The target is the putative competence protein ComFC from Amphibacillus.

Target sequence: MKMNCLICHQFIEADLTWSTIFNLRQQVPICRSCSAQLDKIGKPQCEYCGRDDQVKCLDCDRWKQQSLLTKNRAVYRYNHFLKDLISRFKYRGDYALVEVFRHDMREVFTTQFKSNSKDTRLVPIPLSEQRLASRAFNQAEAIAQLLPYPIAPLLKRTTSEKQAKKNRKQRLSMDNPFQYIGEACPSPVIIIDDIYTTGATIHHAARVLKENGIKQIASFTLAR

Starting minibinder sequence: MTDEEFKKAKEEKKKEIEKEVAKENGEVLANAVKLEDGSPLLQILVKINGVWFLAYQKQYPPN

In silico complex, binder last:
């Protein structure tokens, strides 16, 4: 049986083994070369952001002082291979890549968030205004839908003009692109995004959620 | 396979899958990737209860 790899599109010869049949992983056609480049994070070393290549992160020490986020966890170490996949998925219409992430995301999520209450809600980072207006495929929402909690669309992005006007009227110096649009939500929240780099996007979102009464906020991303 | 023949095959398969998922109110997205040798790779995704699945993938002969 021949299938095309979802990542490189080369043909894969199906190789039926006891491990393959038992695990059911071979239902997602990813060749071994591409699979090897999905560099999974092992045991978290930084308890705050979830990376496994540093115990202490300077950015994390700064973010902790703001008491906004309990933790971030991620599936993969960020590398050039994953950067290209995320770009294809996010910007270049390669939506079948949702199947690439499915198994690993569910596995890591259930391991890292198993103690969360059943009323937990997922908050995907919202689309930019251009993409929202076009009704584009929402990658953060598609990722969040793979996870075992309901989605709560509590945030939207503001325009740069509206944000500047808000800053002048409220005498704020914040450069925060998010606005709260939900009803009151007493539930714990997990923010869903694709990449945790410096943590700025997630902490801007967390600040808006915190200011609107949400007390327990964590995050989950594809990459760190 | 000509571009016209591929478009017809894509539309036929999309409609077949739309019928298969109609009871679940499944939303269907048909997408094509052009491979290096010019071969079209058809990919059809289905959204059921908010979740996207890959329902079909097939490589067709090049033009």

All structures and binding effects described here are computed by a model, not measured.

If the binder were edited from L to Q at position 45 and Q to L at position 59, would you expect stronger or weaker binding? Weaker, by prediction. Binder L45, on the second strand, rests against target Y95 and A96, while binder Q59, on the third, hydrogen-bonds to target N4 and touches F11. The variant cannot be placed reliably, so its contacts are unknown and either edit could be responsible. The starting sequence remains the working design.

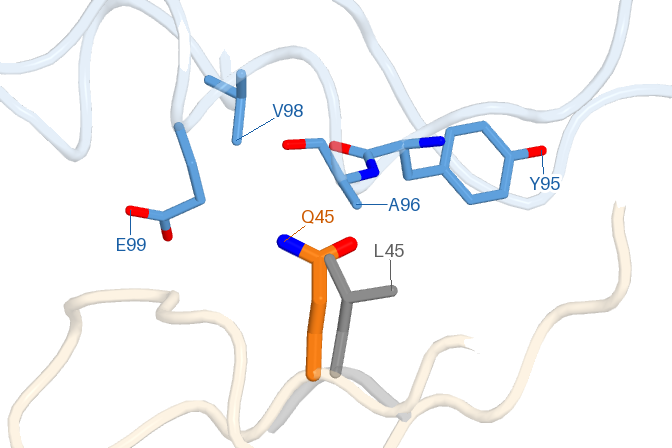
L to Q at position 45, with the old side chain gray, the new one orange, and target Y95, A96, V98 and E99 blue. Dashes in these pictures mark polar contacts in a single prediction; the discussion ignores those that don't recur across predictions.

Do L to F at position 35 and N to D at position 49 weaken predicted binding? Yes, they do. Binder L35, on the first strand, lies against target H9, and loop residue N49 only grazes target Q145. No dependable structure shows whether the larger ring or the new charge is the trouble. Both edits are dropped.

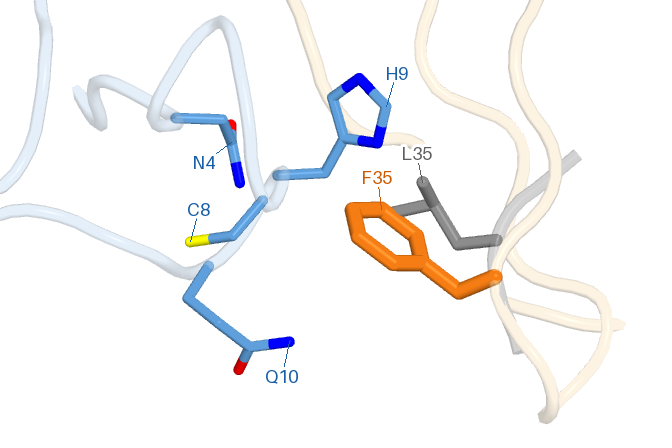
L to F at position 35, with target N4, C8, H9 and Q10.

Would you estimate that L to M at position 45 improves, impairs or maintains binding? It is predicted to improve it. Binder M45 meets the same target residues as the leucine, Y95 and A96, so its flexible, unbranched side chain may simply fit this nonpolar patch better. The edit enters the working design.

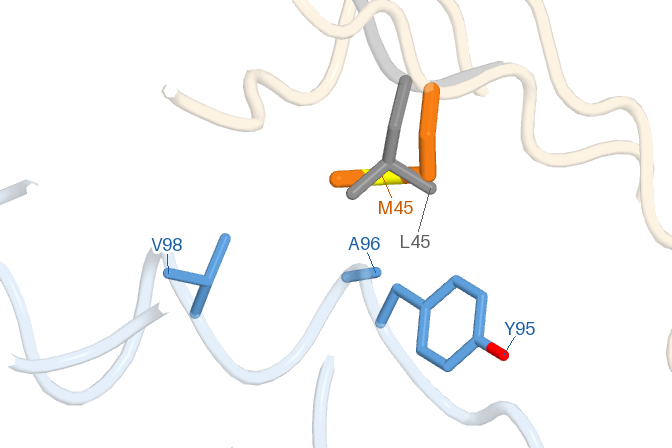
L to M at position 45, with target Y95, A96 and V98.

How would Q to M at position 59 change the modelled interaction? It would weaken it greatly. Methionine is similar in size to glutamine but lacks the amide that hydrogen-bonds to target N4. The variant has no reliable placement, yet this lone edit suggests that the polar group matters. Binder Q59 stays.

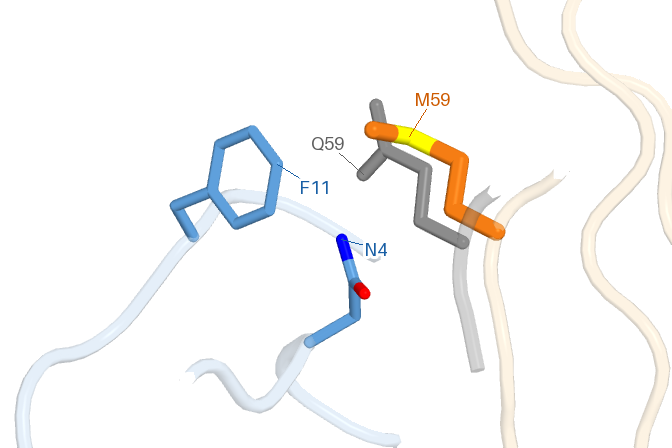
Q to M at position 59, with target N4 and F11.

What effect do V to Q at position 51 and W to I at position 52 have on predicted affinity? It falls sharply. On the third strand, binder V51 touches target Q145, and the backbone of binder W52 hydrogen-bonds to target R102. Losing the large aromatic ring could unsettle this stretch, but the new contacts are uncertain and the edits cannot be separated. Neither is kept.

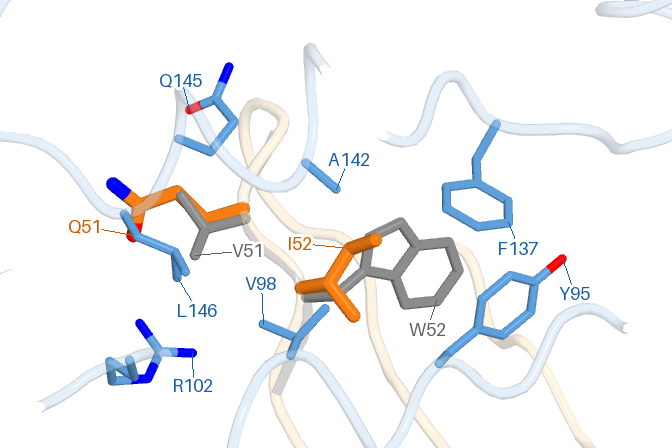
W to I at position 52 and V to Q at position 51, with target residues including R102, F137, A142 and Q145.

If you introduce K to E at position 7 and Q to H at position 43, does predicted binding go down? No, it goes up. Position 7, in the binder's helix, makes no lasting target contact with either residue. On the second strand, binder Q43 only brushes target L6, H9, D94 and A96, whereas H43 settles against L6 and A96. The ring's fit is a plausible cause, though this step does not isolate it. Both edits carry forward.

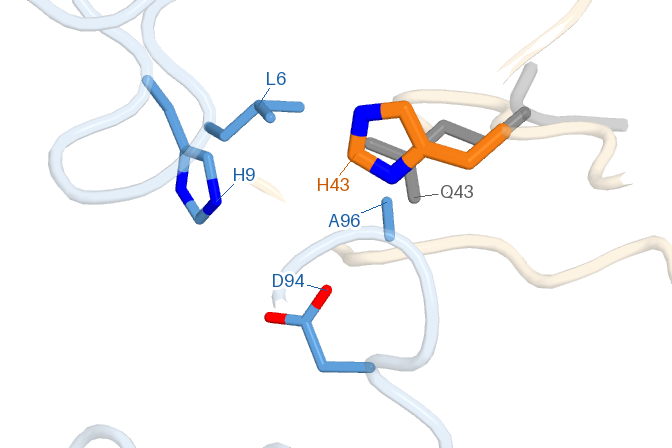
Q to H at position 43, with target L6, H9, D94 and A96.

With I to V at position 48 and F to D at position 53, would you expect a stronger or weaker binder? The prediction is weaker. Shortening binder I48, on the second strand, removes its contact with target I21. On the third, binder F53 lies against target R25 and R102; D53 forms a salt bridge with R102 but sits near the target's negative E99. Lost packing and repulsion may outweigh the bridge. The working design is unchanged.

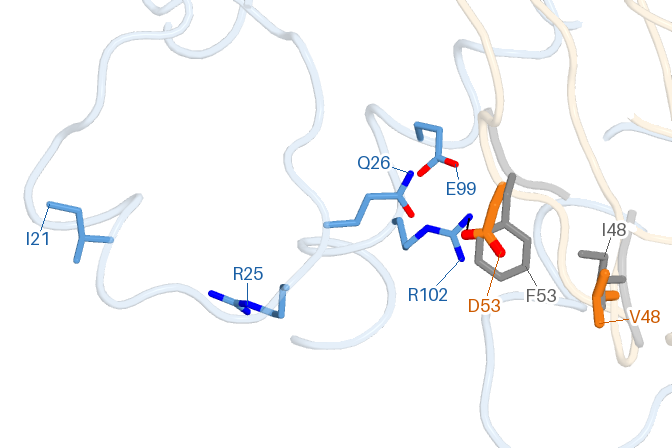
F to D at position 53 and I to V at position 48, with target I21, R25, E99 and R102.

Do N to G at position 25 and F to R at position 53 make this a weaker binder in the model? No, a stronger one. Binder loop position 25 has no stable target contact before or after. Binder R53 hydrogen-bonds to the backbone of target T20, I21 and N23 and forms a salt bridge with E99, despite the positive R102 nearby. The binder also shifts, bringing its V21, N31 and V33 against target W18, Y95 and D94, respectively, while giving up some other contacts. The benefit may therefore be spread across the interface. Both edits are kept.

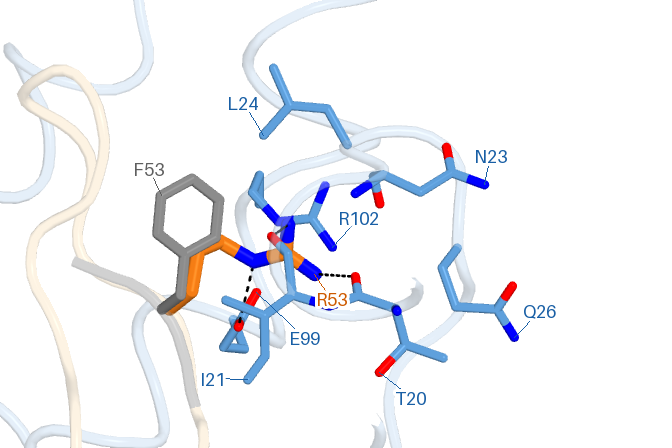
F to R at position 53, with target T20, I21, N23, E99 and R102.

Are L to V at position 54 and A to V at position 55 likely to improve, impair or maintain binding? They are predicted to impair it. On the third strand, binder V54 keeps the backbone hydrogen bond to target E99 but exchanges leucine's contacts with target L16 and P29 for A96. Binder V55 gains packing against target W18 and I21, which may not make up for its neighbour's shorter reach. Both edits are discarded.

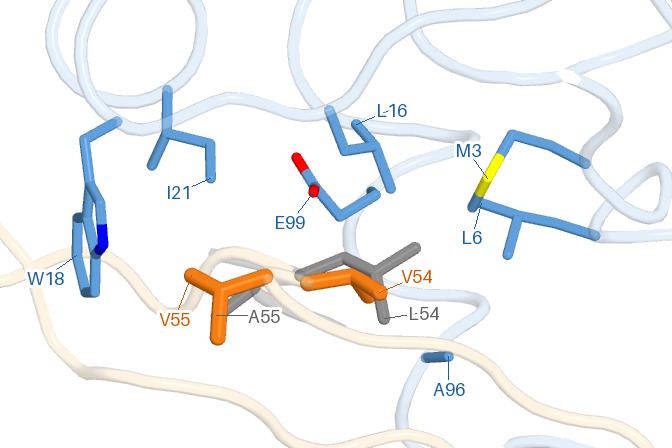
L to V at position 54 and A to V at position 55, with target L16, W18, I21, A96 and E99.

How would L to K at position 54 alter the computed interaction? It would become much weaker. Binder L54 nestles against target L16, P29 and E99. Lysine might seem a partner for that glutamate, but a charge probably sits poorly beside the leucine and proline. The model gives no trustworthy arrangement to confirm this. Binder L54 stays.

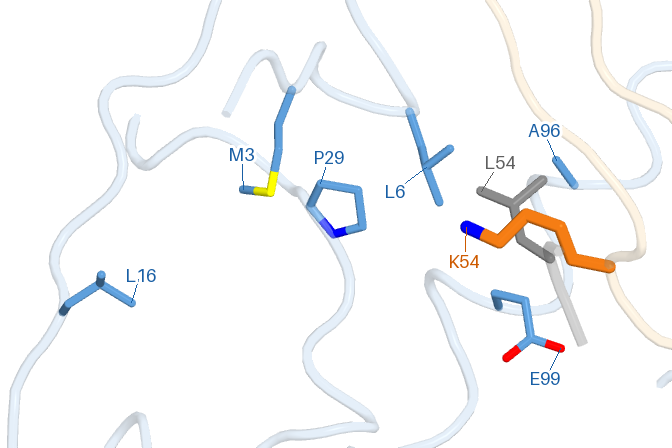
L to K at position 54, with target L6, L16, P29 and E99.

What do G to P at position 50 and R to A at position 53 do to predicted affinity? They have no discernible effect. Binder A53 loses arginine's hydrogen bonds and salt bridge, while P50, in a binder loop, presses on target Q145, which glycine hardly reaches. Binder V51 and A55 also pick up target L24 and W18, respectively. Either the new packing compensates or arginine contributes less than its contacts suggest. Neither edit is adopted.

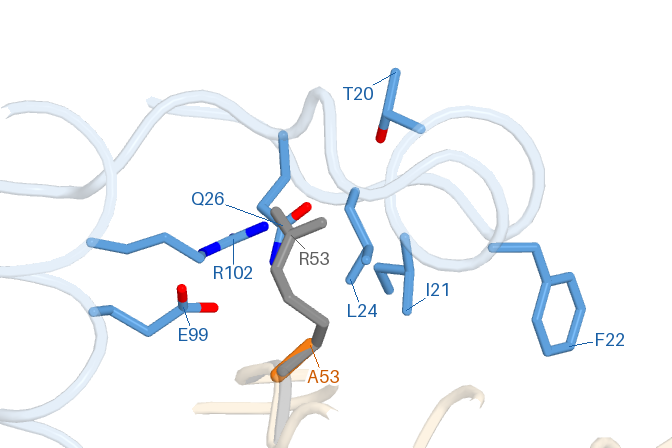
R to A at position 53, with target I21, L24, Q26, E99 and R102.

If you introduce Q to R at position 57 and Q to I at position 59, does predicted binding drop? Yes, steeply. Binder Q57, on the third strand, touches target M3 and N4 and hydrogen-bonds to the N4 backbone, and binder Q59 bonds to N4 too. The variant's placement is unresolved, but the result fits a preference for amides here. Both glutamines remain.

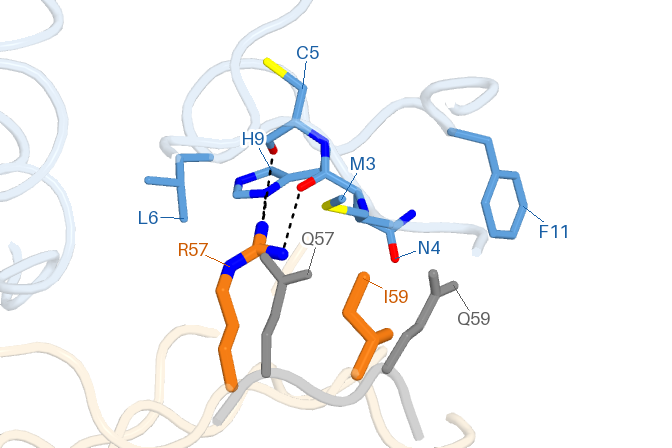
Q to R at position 57 and Q to I at position 59, with target M3, N4, H9 and F11.

Would R to E at position 53 and Q to L at position 59 give a stronger or weaker binder in the model? A far weaker one. Binder E53 finds a salt bridge with target R25 but loses arginine's links to the target backbone and E99. Binder L59 scarcely reaches target N4, and its side chain cannot hydrogen-bond. Since replacing Q59 alone can be costly, the charge reversal cannot be assigned all the blame. Both edits are rejected.

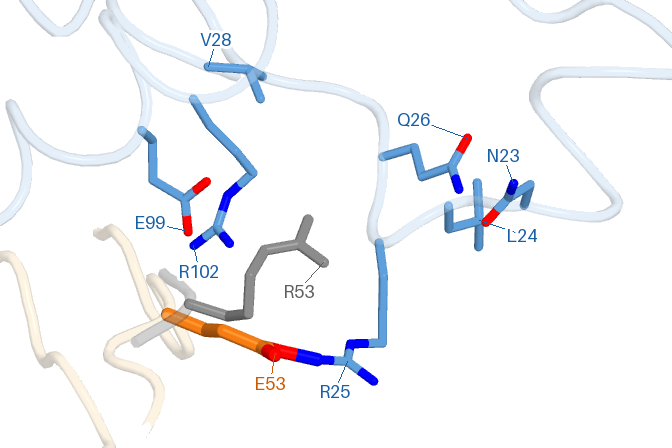
R to E at position 53, with target N23, R25, E99 and R102.

Do L to I at position 35 and G to N at position 50 weaken predicted binding? No, they strengthen it. Binder I35 retains the contact with target H9, and binder N50 rests against target Q145, which glycine only skims. The added loop contact or the altered branching could help, but this step does not distinguish them. Both join the working design.

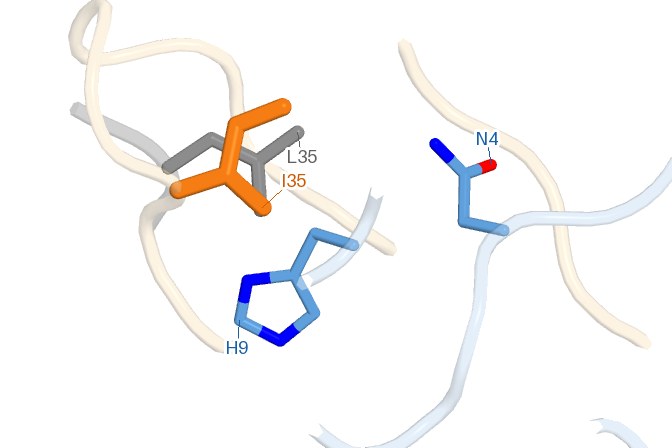
L to I at position 35, with target N4 and H9.

Would you estimate that K to Q at position 47 and R to W at position 53 improve, impair or maintain binding? They impair it, by prediction. Binder position 47, on the second strand, loses a faint contact with target Q145. Binder W53 still lies against target I21 and R102 but lacks the salt bridge to E99 and the hydrogen bonds to T20, I21 and Q26. Given the tolerated alanine variant, bulk may matter as well as lost bonds. Neither edit carries forward.

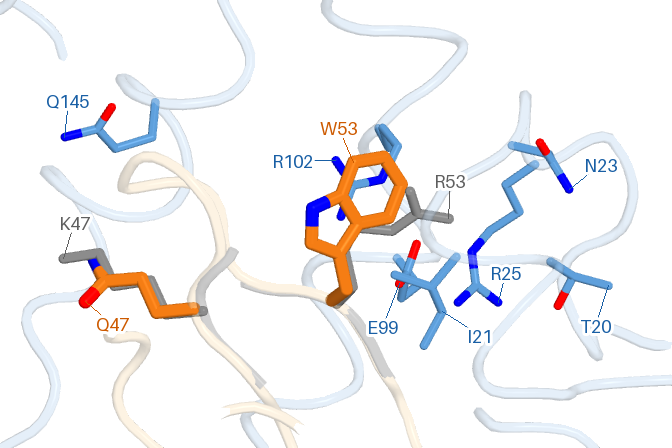
R to W at position 53 and K to Q at position 47, with target T20, I21, E99, R102 and Q145.

How would Q to L at both positions 57 and 59 change the modelled interaction? They would weaken it. Binder L57 finds nonpolar partners in target M3, L6 and P29, and binder L59 touches target N4, but the glutamines' hydrogen bonds to N4 disappear. Hydrophobic packing seems a poor substitute for them, and the working design stands.

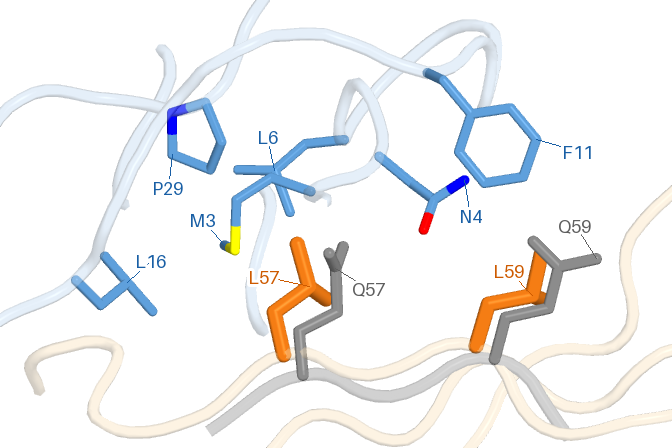
Q to L at positions 57 and 59, with target M3, N4, L6 and P29.

How does predicted affinity respond to E to F at position 20 and V to M at position 21? It stays about the same. Both positions, in the binder's helix, touch target W18 before and after, and binder A55 now joins them. Larger nonpolar side chains apparently add little against this tryptophan, and the edits are not retained.

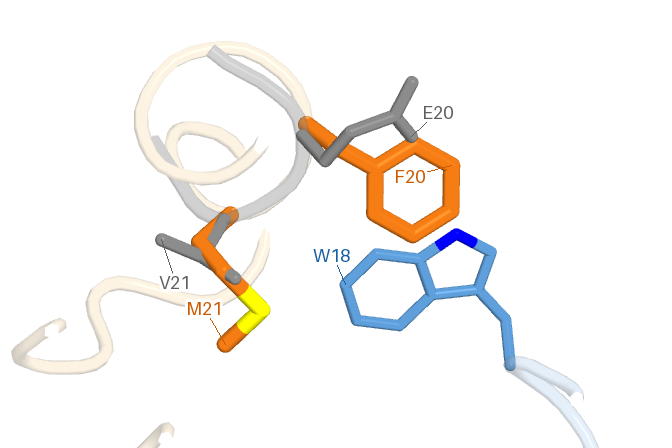
E to F at position 20 and V to M at position 21, with target W18.

If you introduce E to I at position 20 and Y to L at position 56, does predicted binding go down? Yes, it drops. Binder position 20 still meets target W18, and position 56, on the third strand, still only grazes target L16. Elsewhere, binder N50 loses target Q145 while other packing appears, so the contacts offer no clear explanation. Both edits are set aside.

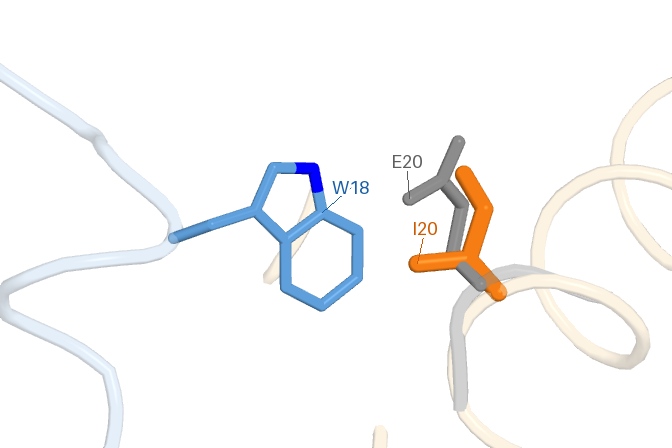
E to I at position 20, with target W18.

The best design overall carries K to E at position 7, N to G at 25, L to I at 35, Q to H at 43, L to M at 45, G to N at 50 and F to R at 53. It is predicted to bind far better than the starting design, and its interface is modelled with confidence.

Final sequence: MTDEEFEKAKEEKKKEIEKEVAKEGGEVLANAVKIEDGSPLLHIMVKINNVWRLAYQKQYPPN

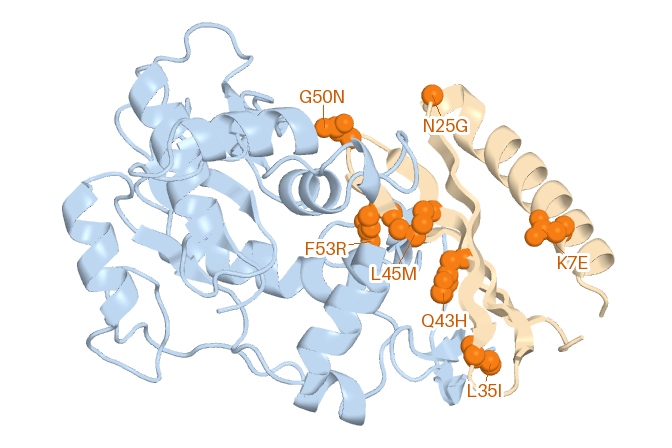
The whole final complex, with the target pale blue, the binder pale orange and the side chains that differ from the start as orange spheres.

The predictions favor a binder whose strands combine close packing with well-placed polar groups. For packing, they favor binder M45 against target A96 and binder L54 against target L16, with its backbone bonded to E99. Binder H43 against target L6 and A96, I35 against target H9, and N50 against target Q145 also belong to improved designs, though each arrives in a paired edit. The binder's aromatic W52 covers target F137 and A142, and its helix meets target W18 with no evident gain from larger side chains.

Among polar contacts, the predictions favor glutamines at binder positions 57 and 59, hydrogen-bonded to target N4, with the clearest evidence at 59. Arginine at binder position 53 reaches both target E99 and nearby backbone, although alanine is tolerated alongside proline at 50. The edits to avoid are nonpolar replacements at 59 and lysine at 54. Less certainly, because the evidence comes from paired edits, the predictions also disfavor acidic or bulky aromatic residues at 53, glutamine at 45, and smaller side chains at 48, 52 and 54.